The target was a cupin from Hyphomonas: MALKHAASGERVDLHPLGSRVSTEKTSAIVRTKSFEAVRLIVLSGTEIPSHKVTGQIMFHCIEGHVQLGLADRTIDLLPGHWVYLDHEEHHALRGIQDSSLLMTILFDGG

The starting nanobody, numbered sequentially along its chain, was: QVQLQESGGGLVQAGGSLRLSCAASGRTSSLRIMGWFRQAPGKEREFVTAIMLIIGETNYADSVKGRFTISRDNAKNTAYLQMNSLKPEDTAVYYCAGLEEYDDLTPESADYWGQGTQVTVSS

All structures and binding outcomes here were predicted by computer, and none was measured.

## Step 1: Arg32→Gly

Arg32, in the binder's CDR1, formed a salt bridge with target Glu36 while lying near the like-charged target Arg31. Predicted binding by the glycine variant trailed that of the starting design, which remained the incumbent. No reliable pose emerged, but losing arginine's hold on Glu36 was the likely cost.

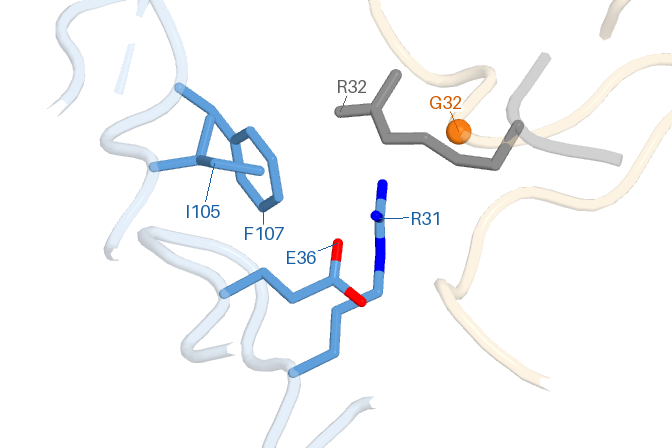
Arg32→Gly near target Arg31 and Glu36, with the old side chain gray, the new residue orange and target residues blue. Here and below, any dashes link polar atoms that lie close in one sampled model; the description keeps to bonds found in a majority of the models.

## Step 2: Ile54→Thr

Ile54, in CDR2, rested against target His51. The threonine edit compromised predicted affinity. The variant could not be placed with confidence; since both residues are β-branched, the added hydroxyl may have been unwelcome at a nonpolar contact.

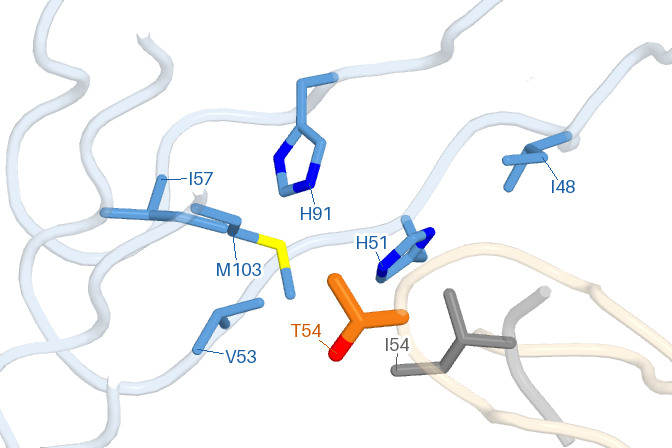
Ile54→Thr with target Ile48, His51, Val53 and Met103.

## Step 3: Met52→Glu

Met52 of CDR2 lay against target Thr26. With glutamate there, modelled binding suffered. The pose was uncertain, though a partly buried charge would plausibly be a poor substitute for methionine's flexible, greasy chain.

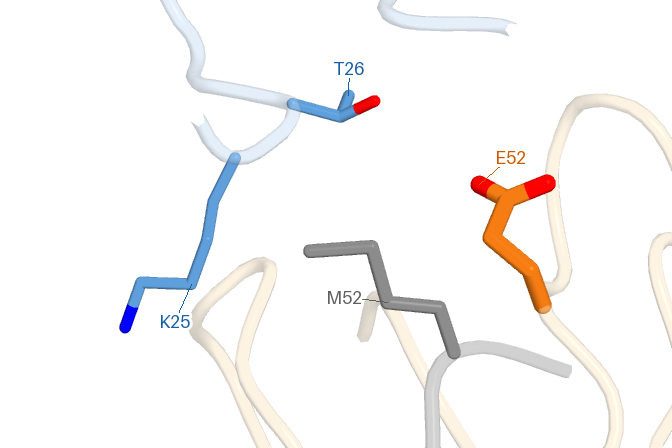
Met52→Glu beside target Lys25 and Thr26.

## Step 4: Glu57→Arg

Glu57 of CDR2 hydrogen-bonded to target Thr26. Carrying arginine instead, the binder was expected to outbind the incumbent, and the edit was kept.

Arg57 retained that bond, added another to the backbone of target Ile41 and leaned on target Ile48. The pose also shifted. Binder Arg32 settled against target Arg31, Ile54 traded its packing on target His51 for Ile105, and Ile55 moved from target Leu40 to Met103, while binder Tyr102 lost its backbone pairing with target Ala28. Arginine's reach and hydrogen-bond donors probably helped, though the rearrangement may have contributed too.

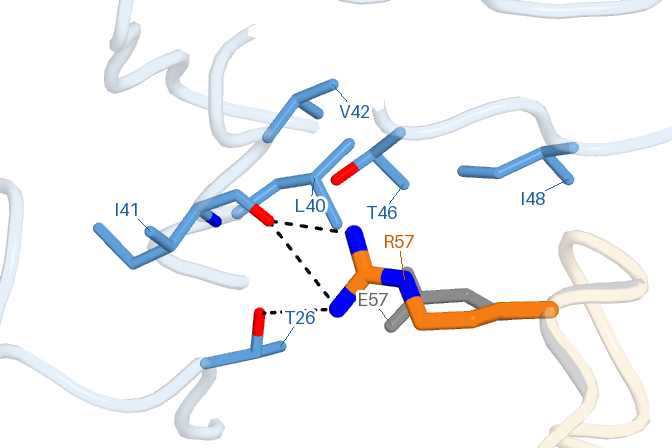
Glu57→Arg with target Thr26, Ile41 and Ile48, the old binder superimposed on the new pose.

## Step 5: Ser30→Glu

Ser30 of CDR1 only grazed target Arg31. Computed binding by the glutamate variant surpassed that of the incumbent, which it replaced. Glu30 formed a salt bridge with Arg31, and binder Ile55 regained target Leu40. The acid may also have eased repulsion between target Arg31 and binder Arg32.

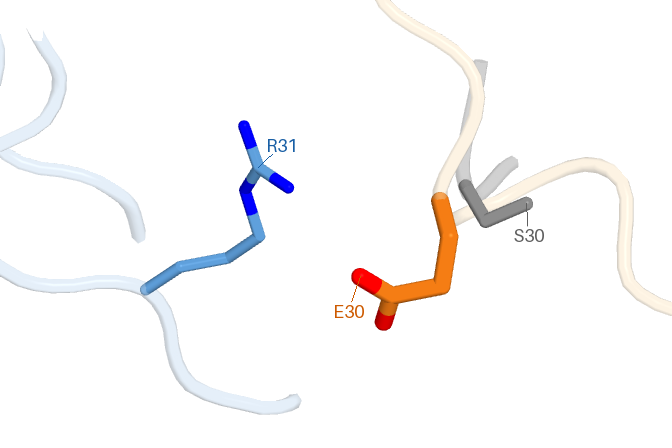
Ser30→Glu beside target Arg31.

## Step 6: Arg32→Lys

Binder Arg32 now packed against both target Arg31 and its own salt-bridge partner, Glu36. The lysine edit severely compromised predicted affinity. No trustworthy pose was found, but positive charge alone seemed insufficient: lysine lacks the flat guanidinium group that can stack and donate hydrogen bonds in several directions.

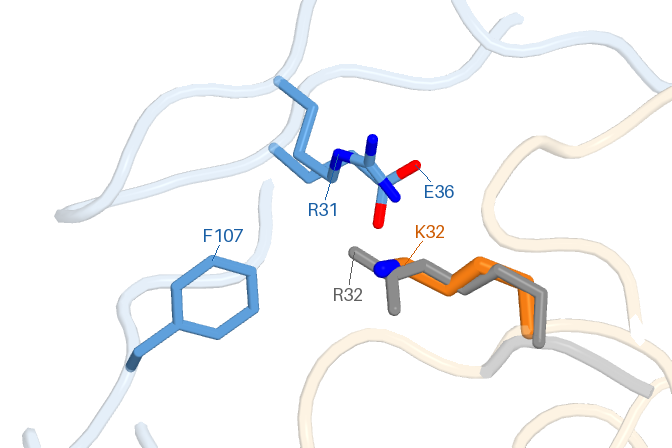
Arg32→Lys with target Arg31, Glu36 and Phe107.

## Step 7: Thr58→Ile

Thr58 of CDR2 had no persistent contact with the target. With isoleucine, modelled binding improved greatly, and this design became the incumbent. Ile58 packed against target Pro49; elsewhere, binder Ile54 gained target Phe107 and binder Ile55 let go of target Ile48. A new hydrophobic contact on the proline ring was the simplest explanation.

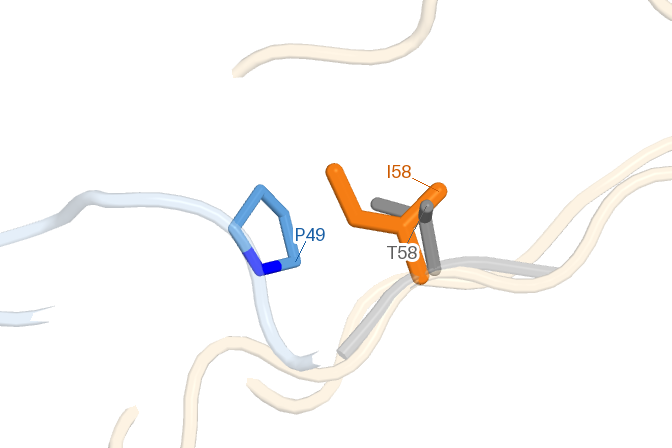
Thr58→Ile beside target Pro49.

## Step 8: Ile54→Val

Binder Ile54 now sat against target Ile105 and Phe107, with a backbone hydrogen bond to target His51. With valine, the binder was expected to track the incumbent closely, and the edit was not adopted. Val54 kept only the Ile105 contact, suggesting that a slightly smaller aliphatic side chain sufficed.

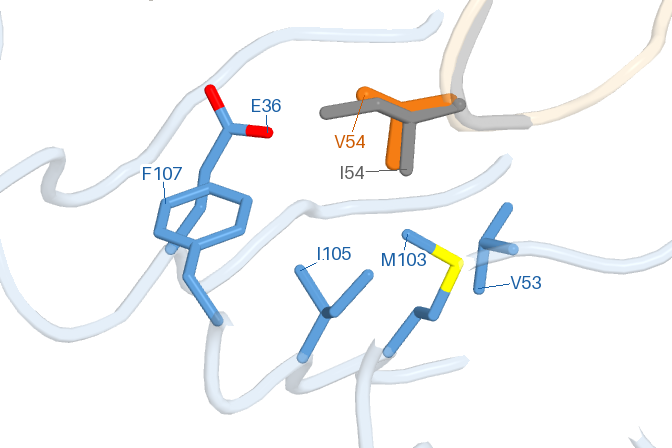
Ile54→Val with target Met103, Ile105 and Phe107.

## Step 9: Gly56→Gln

Gly56 of CDR2 lightly brushed target Ile48, Pro49 and His51. Predicted binding by the glutamine variant fell far behind that of the incumbent. Gln56 pressed against His51, but binder Ile54, Arg57 and Ile58 lost their packing on target Phe107, Ile48 and Pro49, respectively. The added bulk probably unseated the loop.

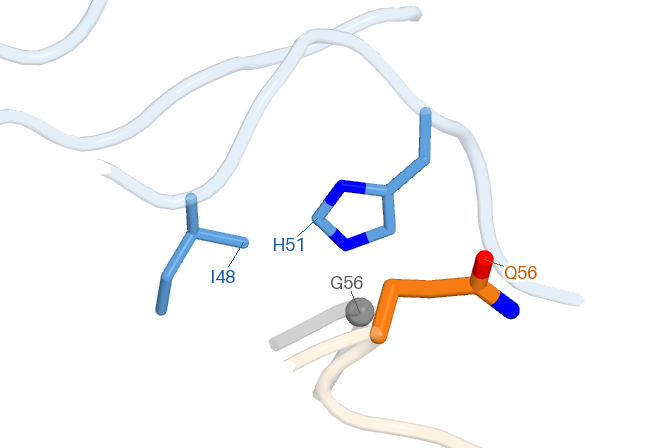
Gly56→Gln near target Ile48 and His51.

## Step 10: Ile55→Leu

Binder Ile55 nestled against target Leu40 and Met103 and made a backbone hydrogen bond to target His51. The leucine edit sharply reduced computed affinity. Leu55 kept all of those contacts, so they did not explain the loss. Isoleucine's β-branched shape may have suited the loop or its surroundings better.

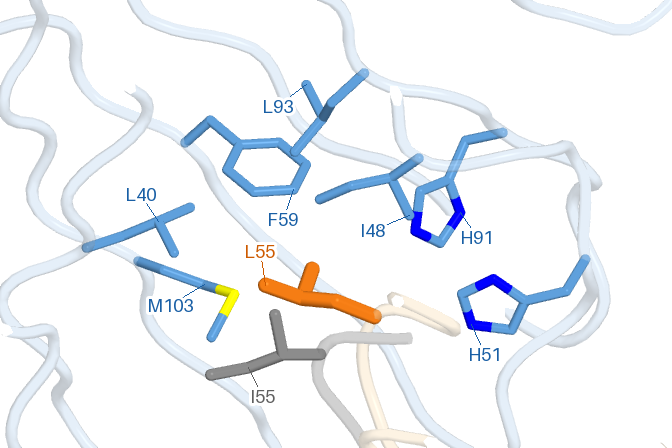
Ile55→Leu among target Leu40, Ile48, His51 and Met103.

## Step 11: Gly56→Ser

Serine replaced binder Gly56, which skimmed target Ile48, Pro49 and His51. Modelled binding suffered badly. Like glutamine, Ser56 contacted His51 while binder Ile58 lost target Pro49. Either there was no room for even a small side chain, or the loop needed a backbone conformation that favors glycine.

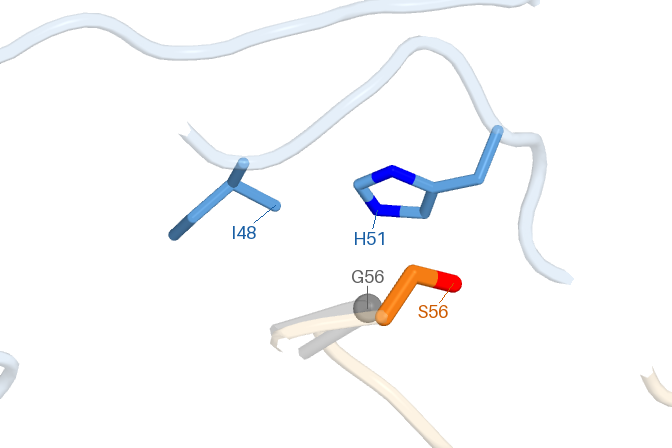
Gly56→Ser near target Ile48 and His51.

## Step 12: Arg32→Ala

In the incumbent, Arg32 lay against target Arg31 and paired with target Glu36. With alanine there, the binder was expected to underperform the incumbent by a wide margin. Ala32 scarcely reached Arg31, the salt bridge was gone, and binder Ile54 lost target Phe107. A methyl group apparently replaced neither arginine's bonding nor its packing.

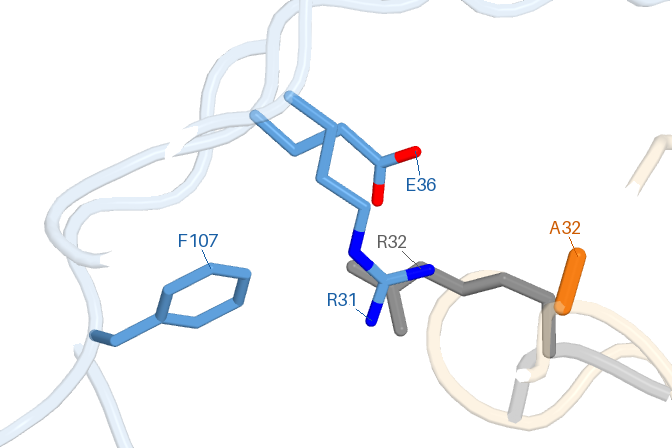
Arg32→Ala with target Arg31, Glu36 and Phe107.

## Step 13: Asp104→Thr

Asp104 of CDR3 formed a salt bridge with target Lys25. Predicted binding by the threonine variant resembled that of the incumbent, so aspartate stayed. Thr104 hydrogen-bonded to the same lysine, suggesting that a neutral polar partner served about as well as a charged one.

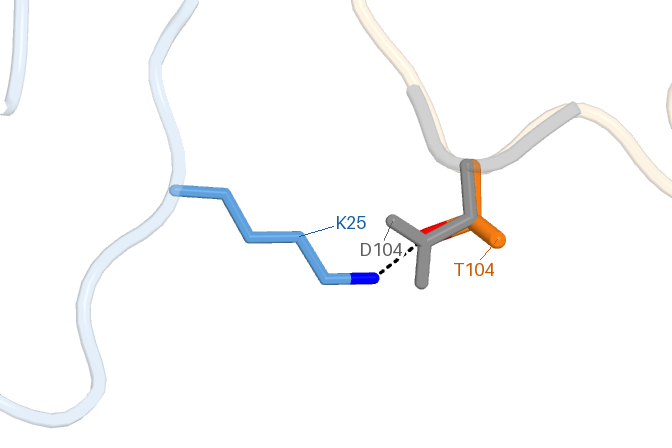
Asp104→Thr beside target Lys25.

## Step 14: Ile54→Tyr

Binder Ile54 touched target Ile105 and Phe107 and bonded through its backbone to target His51. The tyrosine edit compromised computed affinity. Tyr54 kept the packing but lost the hydrogen bond. Valine had lost that bond without an evident penalty, so tyrosine's bulk or hydroxyl was the likelier cause.

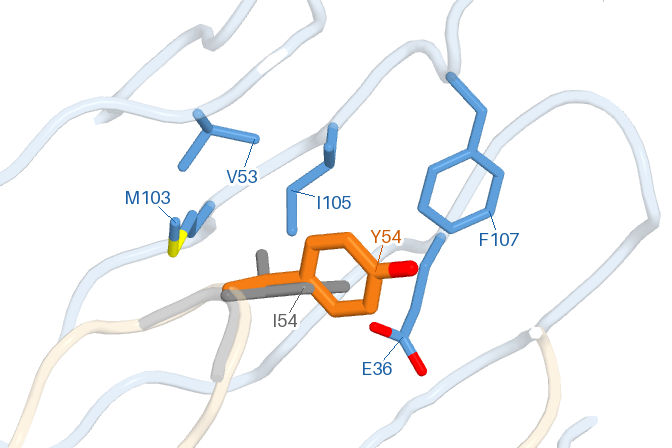
Ile54→Tyr with target Met103, Ile105 and Phe107.

## Step 15: Arg32→His

Histidine replaced binder Arg32, the neighbor of target Arg31 and salt-bridge partner of target Glu36. Modelled binding suffered heavily.

His32 hydrogen-bonded to both residues and packed against Glu36, but made no salt bridge. A backbone hydrogen bond to target Arg31 passed from binder Glu100 to Ser29, while binder Ile54 lost its bond to target His51 and binder Tyr102 its packing on Glu36. A shorter, mostly neutral ring probably could not anchor the binder as arginine did.

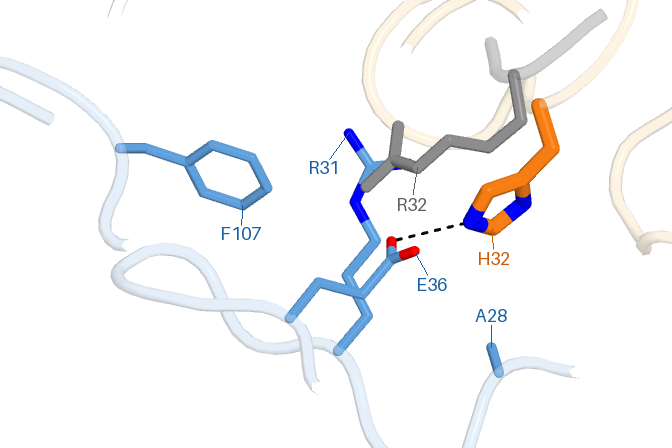
Arg32→His with target Ala28, Arg31, Glu36 and Phe107.

## Step 16: Arg32→Asp

This edit reversed the charge of binder Arg32, between the basic Arg31 and acidic Glu36 of the target. With aspartate, the binder was expected to fall far short of the incumbent.

Asp32 formed a salt bridge with Arg31 but sat close to the like-charged Glu36. Binder Ser29 again took over from Glu100 in bonding to Arg31, and binder Ile54 and Glu101 lost their hydrogen bonds to target His51 and His5, respectively. The new ion pair apparently could not offset turning attraction to Glu36 into repulsion.

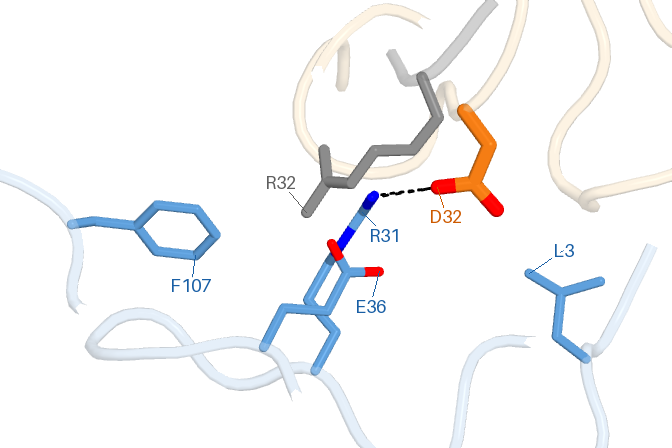
Arg32→Asp with target Leu3, Arg31, Glu36 and Phe107.

## The final design

The best design combined Ser30→Glu, Glu57→Arg and Thr58→Ile. It was predicted to bind far better than the starting nanobody, with a confidently modelled interface.

Its sequence was: QVQLQESGGGLVQAGGSLRLSCAASGRTSELRIMGWFRQAPGKEREFVTAIMLIIGRINYADSVKGRFTISRDNAKNTAYLQMNSLKPEDTAVYYCAGLEEYDDLTPESADYWGQGTQVTVSS

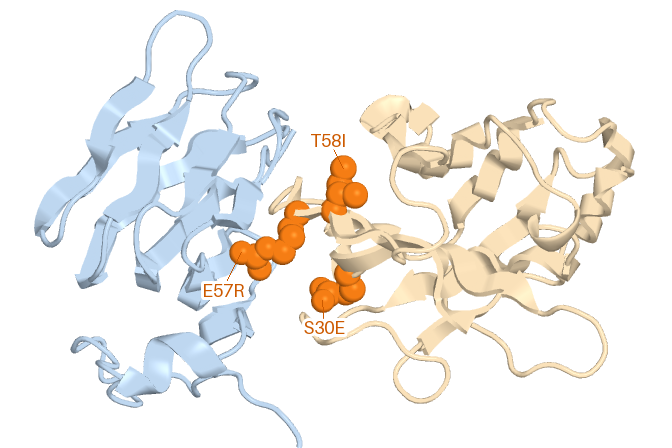
The final complex, with the target pale blue, the binder pale orange and the side chains that differ from the start as orange spheres.

## What this target wanted

In CDR1, the predictions favored complementary charges: Glu30 for target Arg31, and Arg32 for target Glu36. Every replacement tried for that arginine, even lysine, weakened predicted binding.

In CDR2, they favored closely fitted nonpolar side chains: Met52 over an acid, isoleucine or valine at 54 against target Ile105, isoleucine over leucine at 55 against target Leu40 and Met103, and Ile58 on target Pro49. Arginine was preferred at 57, where it reached target Thr26, Ile48 and the Ile41 backbone. They argued against polar or bulky residues at 54 and against adding a side chain at Gly56.

In CDR3, either aspartate or threonine at 104 suited target Lys25. Binder Glu100 and Glu101 bonded to target Arg31 and His5, and binder Tyr102 lay across target Thr26 to Ala28, Glu36 and Val38. Those positions were never edited, so their side-chain preferences remained untested.